Interviewer: A leucine ringed by arginines marks this site on a MarR family DNA-binding transcriptional regulator from Actinoplanes.

The target sequence is: MTTGHHTDQIPEAADAPATLRGITALCRASNLIRRELERVVLSDAELTWSSYDVLQLAISRRPIDTRTVAEISCLTKGAVSICANGLENRGLIRRGRHAEDQRRILLHPTAEGLRLITDVRPRLITEAQRLLRNPPDGVSHDAVALILHITRMQESAA

The starting minibinder, 65 residues long, is: SLAEKLEKMTPEEIVAYIKKEYSGADKDELKDIFADALYEYVVNNYDSIDDEALEKAMDYIHDNL

Modelled complex:
């Protein structure tokens, strides 16, 4: 049997251990990047990544309810409720019940919430770019390359 | 860039520009593009716009998506 050892074929899709190693590398890169953005940027605005994500979804995906926020952000409904409560206590969002289905809780951003995100975004962008140029130890080169590839695809779609 | 194109635009001009330039984008893409445009509008008007006017601009941009 001739194998792919000396052919021009694309290598076989990753075996099961390599698949798990790749997913693990991506998850670790995500965690390290989130932690660094929280530490350097978001903490100054009294935000965690989760509360930042809830707030920016309330702005970008308006109108949105807490169930849909949980689905998109991959947070539990309880975690979204905690984030939303903190954001509302700060006047960054308002909660309201859906007129036609009172079980749905809508998140409405306020001007203060919009200003806070706008204040934070330039620093998030700058720090994110810095992290991609100088990744922390533990962030794989392949994860960075993937992020850069995704970025180029987003620019092309625009 | 979008930021450069949107400099000094009103909410009405922003909506018209995006609808013309991104007419083929799907609904989720448009929401992300409008959010980015909204953030740029706030940057460009930060010191000159009050909270009531800002909420009206946000509502206008969203309602005309």
């Amino acid at each position: 049997m001739t194998t792919g050892h000396h052919t021009d074929q694309i290598p076989e899709a990753a075996d099961a251990p390599a698949t798990l190693r790749g997913i693990t590398a991506l998850c670790r890169a995500s965690n390290l990047i989130r932690r660094e953005l929280e530490r350097v940027v978001l903490s100054d605005a009294e935000l965690t990544w989760s509360s930042y994500d809830v707030l920016q979804l309330a702005i970008s995906r308006r109108p949105i309810d807490t169930r849909t926020v949980a689905e998109i952000s991959c947070l539990t409904k309880g975690a979204v409720s905690i984030c939303a409560n903190g954001l509302e206590n700060r006047g960054l969002i308002r909660r309201g019940r859906h007129a036609e289905d009172q079980r749905r809780i809508l998140l409405h951003p306020t001007a203060e919430g919009l200003r806070l995100i706008t204040d934070v975004r330039p620093r998030l962008i700058t720090e994110a770019q810095r992290l991609l140029r100088n990744p922390p130890d533990g962030v794989s080169h392949d994860a960075v390359a993937l992020i850069l590839h995704i970025t180029r695809m987003q620019e092309s779609a625009a | 860039s979008l930021a450069e194109k949107l400099e000094k635009m009103t909410p009405e001009e922003i909506v018209a520009y995006i609808k013309k330039e991104y007419s083929g984008a799907d609904k989720d893409e448009l929401k992300d593009i409008f959010a980015d445009a909204l953030y740029e509008y706030v940057v460009n008007n930060y010191d000159s716009i009050d909270d009531e006017a800002l909420e009206k601009a946000m509502d206008y941009i969203h309602d005309n998506l």

How do they meet?

Designer: That leucine is target Leu114, and the binder's third and fourth helices cover it with Leu38, Tyr39, Val42, Leu54 and Met58. Around it, acidic binder residues pair with the arginines. All structures and binding effects here are computed and would need experimental confirmation.

Interviewer: Each mutant carries swaps in the binder and is compared with its parent, the best design so far. Does V42H with Y46W sacrifice binding strength?

Designer: Yes, predicted strength falls sharply. In the parent, Val42 on helix 3 rests against target Leu114 and Thr118, while Tyr46 in the following loop hydrogen-bonds to target Asp119. Both replacements are larger and may fit poorly, but the mutant has no reliable bound structure to show it.

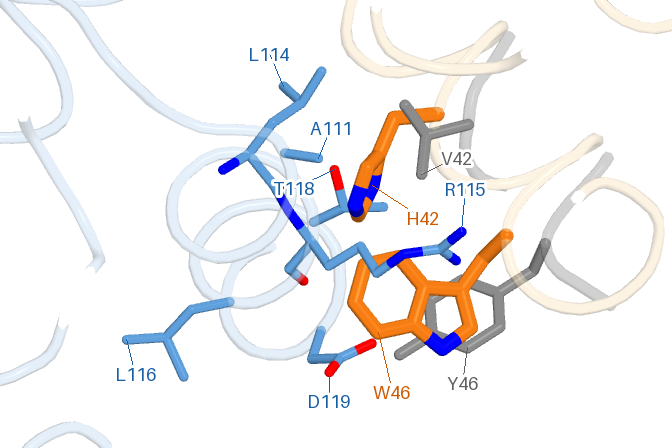
Y46W and V42H overlaid on the parent's pose, with old side chains gray, new ones orange, and target residues, including Leu114, Thr118 and Asp119, blue. Here and below, any dashes link polar atoms that lie close in one sampled model; only those that persist from model to model count as bonds in the text.

Interviewer: Does the mutant with D32E and H62L bind more tightly than the parent?

Designer: No, predicted binding is much weaker. Binder Glu32 keeps the salt bridge to target Arg61. On helix 4, Leu62 still touches target Arg62 but loses the histidine's contact with target Pro63. Binder Leu54 also leaves target Ala111 and Arg115. Neither swap can be blamed alone.

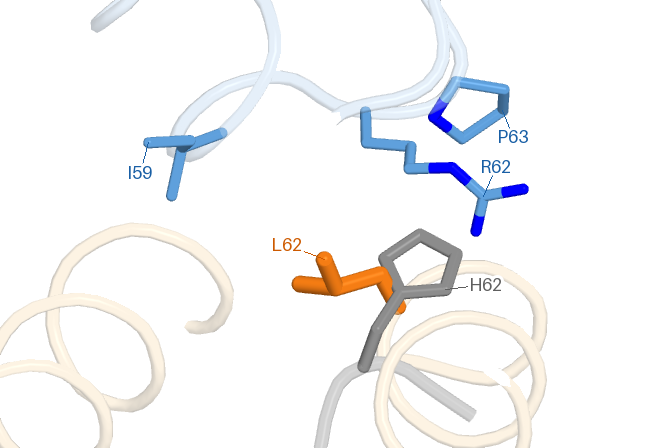
H62L beside target Ile59, Arg62 and Pro63.

Interviewer: What's the binding outcome of A35R?

Designer: A large predicted reduction. Binder Ala35 on helix 3 sits against target Ser60, and the mutant cannot be placed with confidence. Arginine is probably too long there, and brings positive charge to an already positive surface.

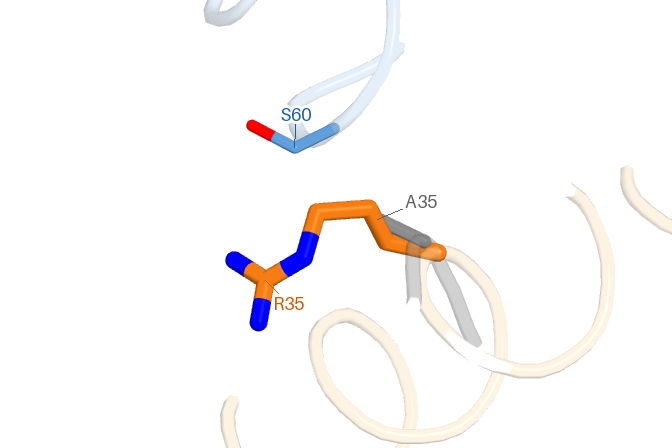
A35R beside target Ser60.

Interviewer: Does E55Y cost binding strength?

Designer: Yes, a great deal in the prediction, leaving the pose uncertain. Binder Glu55 on helix 4 forms a salt bridge with target Arg94 and a hydrogen bond to the backbone of target Ala111. A bulky, neutral ring presumably cannot reproduce that arrangement.

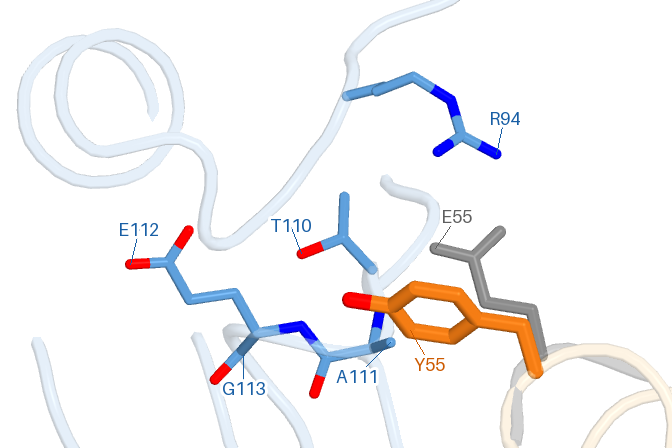
E55Y overlaid on the parent's pose near target Arg94, Thr110 and Ala111.

Interviewer: Do D51Y and M58F together tighten binding?

Designer: No, it is predicted to be far weaker, with no dependable pose. On the parent's helix 4, Asp51 pairs with target Arg115, and Met58 lies against target Pro109 and Leu114. Losing the charge could hurt, as could replacing a flexible chain with a rigid ring.

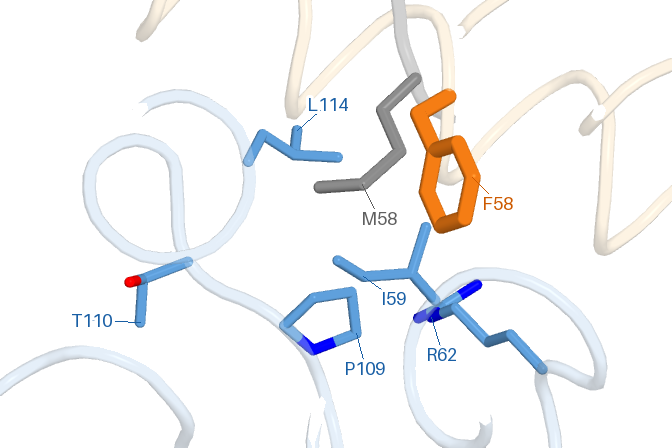
M58F near target Arg62, Pro109 and Leu114.

Interviewer: What comes of D50M with D51K?

Designer: A steep drop in computed binding, and no settled placement. Binder Asp50, in the loop, only grazes target Arg115, whereas Asp51 forms a salt bridge with it. Lysine may repel that arginine, though both swaps remove negative charge.

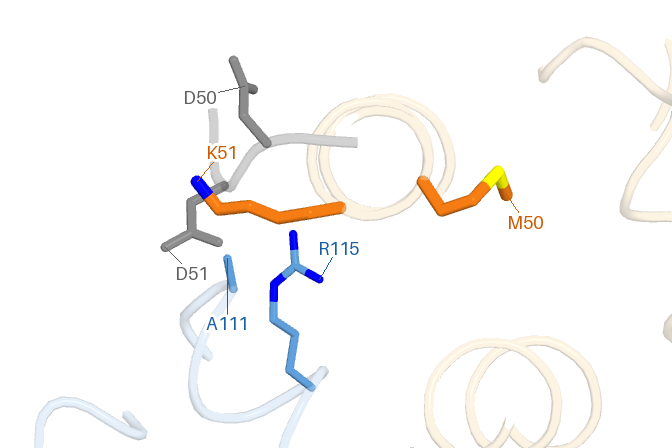
D50M and D51K overlaid on the parent's pose near target Ala111 and Arg115.

Interviewer: Does E55N with M58Y sacrifice strength?

Designer: Yes, the predicted loss is large. Asparagine cannot form a salt bridge with target Arg94, and tyrosine may crowd the methionine's spot beside target Pro109. Without a trustworthy pose, both explanations are inferences.

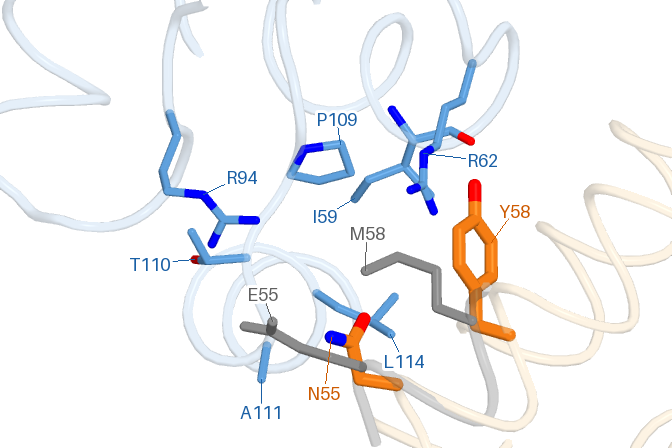
E55N and M58Y overlaid on the parent's pose near target Arg94, Pro109 and Leu114.

Interviewer: Does the mutant with K31Y and E55D bind more tightly?

Designer: No, modelled binding is far weaker and its geometry unresolved. Binder Lys31 on helix 3 leans on target Arg61 in the parent. Tyrosine may disturb that, or the shorter aspartate may fall short of target Arg94 despite keeping the charge.

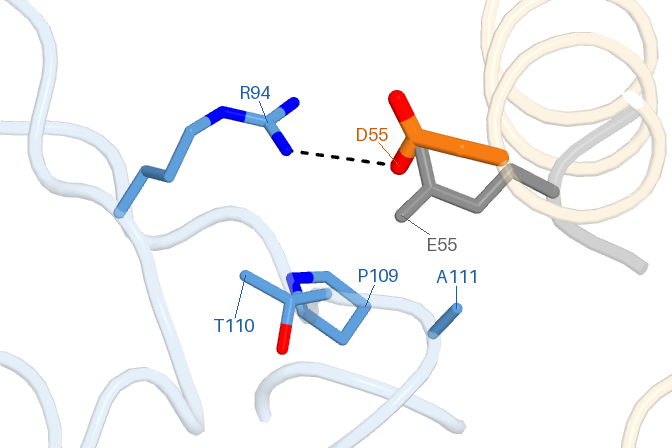
E55D near target Arg94, Thr110 and Ala111.

Interviewer: What's the outcome of Y22A with Y46L?

Designer: A large predicted reduction, without a convincing bound structure. Both swaps remove loop tyrosines from the binder: Tyr22 touches target Ala158, and Tyr46 hydrogen-bonds to target Asp119. Alanine offers less surface and leucine has no hydroxyl, so either could matter.

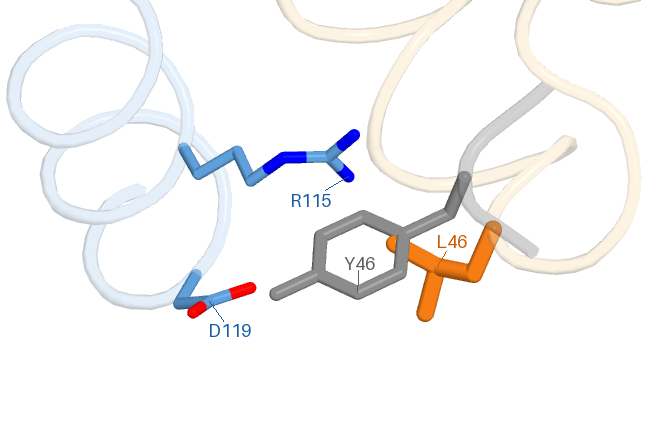
Y46L overlaid on the parent's pose near target Arg115 and Asp119.

Interviewer: Does H62N give up binding strength?

Designer: No, predicted strength is about the same. Binder Asn62 stays against target Arg62 and lets go of Pro63, suggesting that the proline contact is dispensable. The starting design remains the parent.

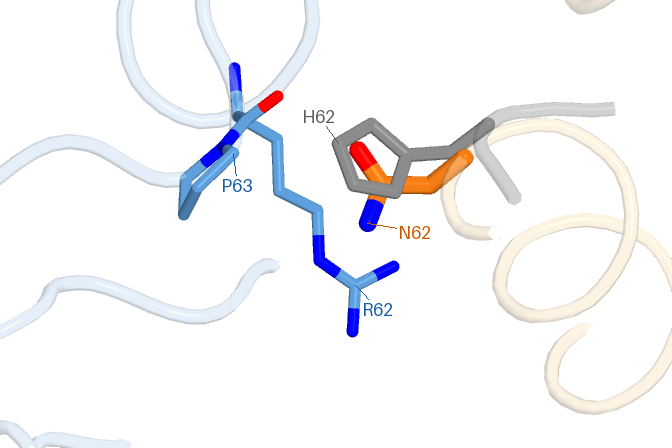
H62N beside target Arg62 and Pro63.

Interviewer: Does pairing D36N with Y39F give tighter binding?

Designer: No, predicted binding is weaker. On helix 3, Phe39 keeps the tyrosine's contacts with target Ile59, Leu114, Ile117 and Arg121, while Asn36 trades a salt bridge to Arg121 for a hydrogen bond. The lost charge is a plausible cause, but the missing hydroxyl could contribute.

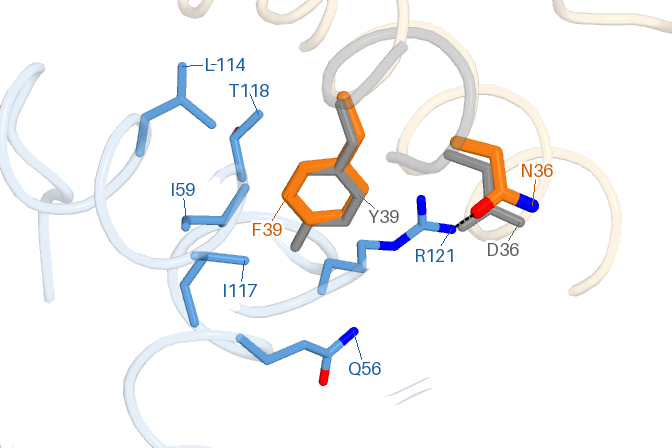
D36N and Y39F near target Ile59, Leu114, Ile117 and Arg121.

Interviewer: What's the binding outcome of H62F?

Designer: A predicted improvement, so this mutant becomes the parent. Binder Phe62 lies against target Arg62 and gives up Pro63; its broad aromatic face may suit the arginine. Elsewhere, binder Asp28 gains a salt bridge to target Arg61 and binder Tyr39 reaches target Thr118, while binder Ile49 and Leu54 lose contacts. The benefit may partly reflect this wider adjustment.

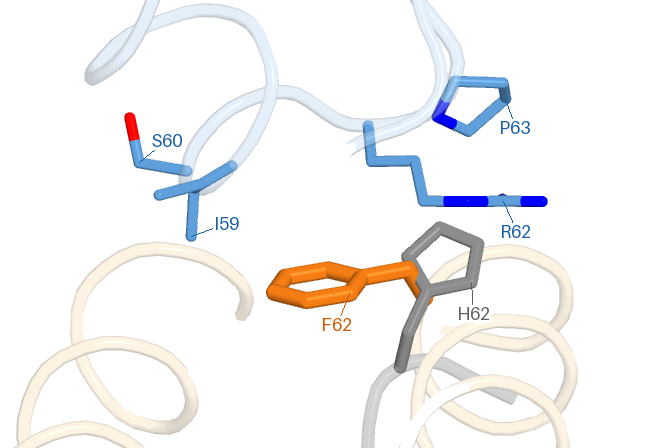
H62F beside target Ser60, Arg62 and Pro63.

Interviewer: Does Y46Q with L54A sacrifice strength?

Designer: Yes, predicted binding suffers badly. Neither new residue keeps a steady hold on the target. Binder Tyr46 engages target Arg115 and Asp119 in the parent, whereas Leu54 on helix 4 only brushes target Leu114, so I suspect the tyrosine is the greater loss.

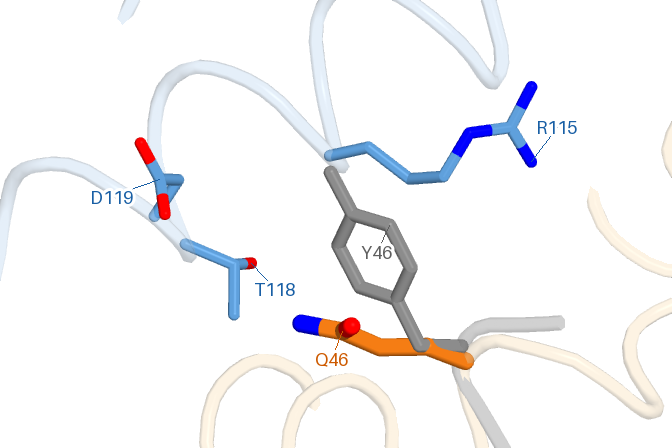
Y46Q near target Arg115, Thr118 and Asp119.

Interviewer: Does the mutant with A35S and E55D bind more tightly than the parent?

Designer: Yes, it is predicted to, and both swaps carry forward. Binder Ser35 only skims target Ser60. Binder Asp55 abandons target Arg94, Thr110 and Ala111 for a salt bridge with target Arg62, which binder Met58 now touches too. E55D also appears in the earlier losing pair, so its companion swap or the Phe62 background probably matters.

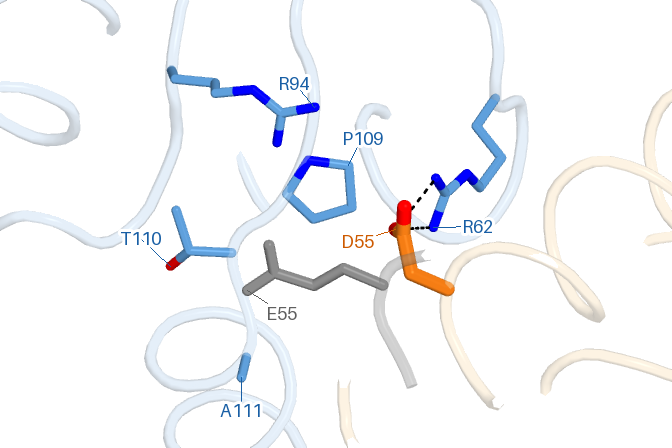
E55D near target Arg62, Arg94 and Ala111.

Interviewer: What does M58Q do to binding?

Designer: It greatly reduces it in the prediction. Binder Gln58 hydrogen-bonds to target Arg62 but lacks methionine's packing against it. Binder Asp28 loses target Arg61, and binder Tyr22 loses target Ala158. The new bond apparently cannot make up for those losses.

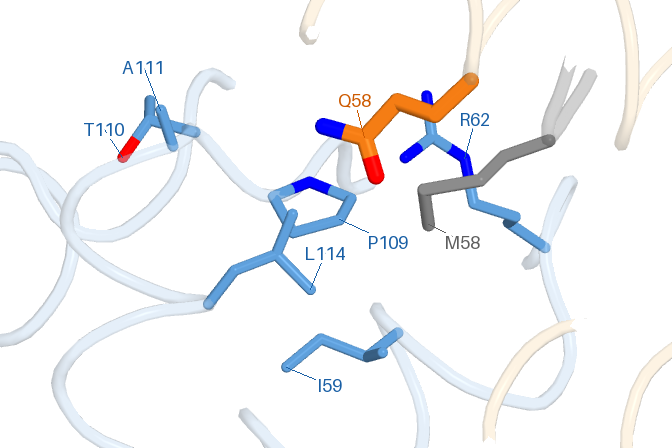
M58Q near target Arg62, Pro109 and Leu114.

Interviewer: Does Y46H cost strength?

Designer: Yes, the computed loss is large. Binder Tyr46 nestles against target Arg115 and Asp119 and hydrogen-bonds to both, to the arginine through backbone. Histidine hardly reaches Arg115 and loses Asp119, so it is probably too short.

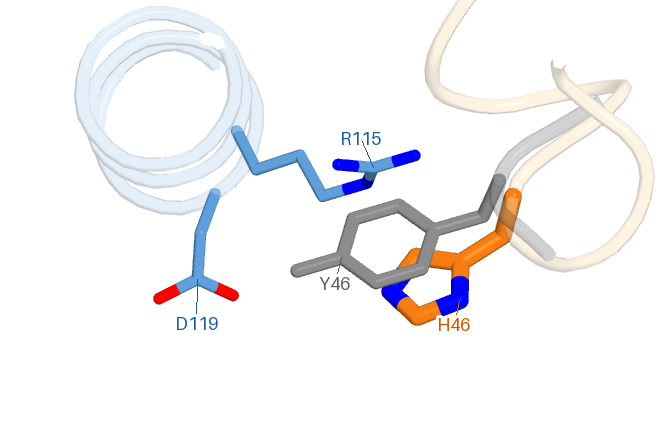
Y46H beside target Arg115 and Asp119.

Interviewer: Do V43A and M58Q together bind the target more tightly?

Designer: Yes, predicted binding is tighter, making this the parent. On helix 3, Ala43 retains little of valine's contact with target Thr118. Binder Gln58 both hydrogen-bonds to target Arg62 and lies against it, and binder Ser35 settles onto target Ser60. Since M58Q alone fares badly in the same parent, V43A makes the difference, perhaps by letting the helices seat more closely. Its effect without Gln58 is unknown.

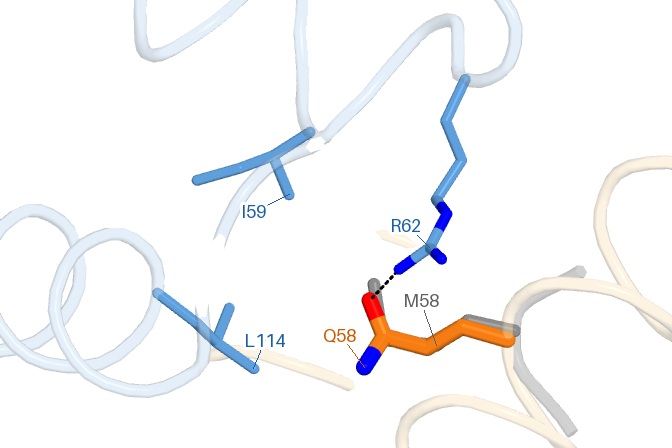
M58Q near target Ile59, Arg62 and Leu114.

Interviewer: What's the outcome of I33F with Y46F?

Designer: A large predicted reduction, with no reliable pose. Binder Phe46 lacks the hydroxyl that presumably bonds to target Asp119. However, Ile33 on helix 3 scarcely meets target Ala158, and enlarging it could disturb the binder's own packing.

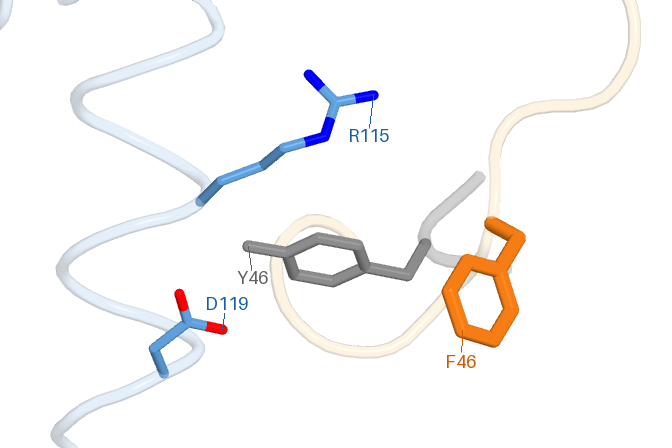
Y46F overlaid on the parent's pose near target Arg115 and Asp119.

Interviewer: Which design comes out best?

Designer: The one carrying A35S, V43A, E55D, M58Q and H62F. It is predicted to bind far better than the start, with a confidently modelled interface.

Its sequence is: SLAEKLEKMTPEEIVAYIKKEYSGADKDELKDIFSDALYEYVANNYDSIDDEALDKAQDYIFDNL

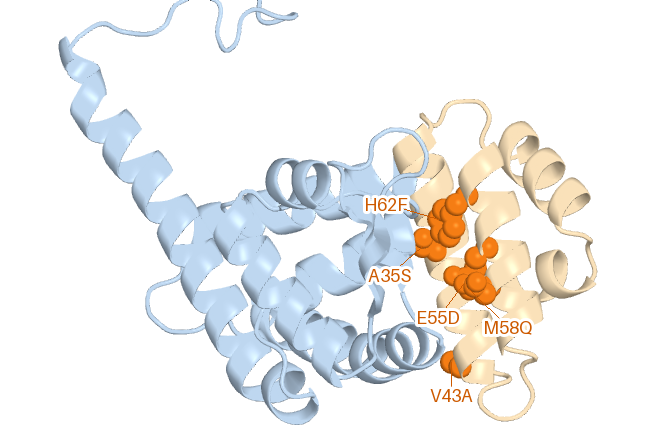
The whole final complex, with the target pale blue, the binder pale orange, and side chains that differ from the start as orange spheres.

Interviewer: What does this target want from a binder?

Designer: The predictions favor a hydrophobic center, with binder Leu38, Tyr39 and Val42 over target Leu114, surrounded by acids. Binder Asp28 and Asp32 pair with target Arg61, Asp36 with target Arg121, Asp51 with target Arg115, and Asp55 and Asp59 with target Arg62. They also favor binder Phe62 against that last arginine, joined by Gln58 when Ala43 accompanies it, and binder Tyr46 reaching target Asp119.

They argue against replacing that tyrosine, putting bulk at binder position 35, or removing the acids that face arginines. Rings at binder position 58 also fare poorly, though they appear only alongside other swaps.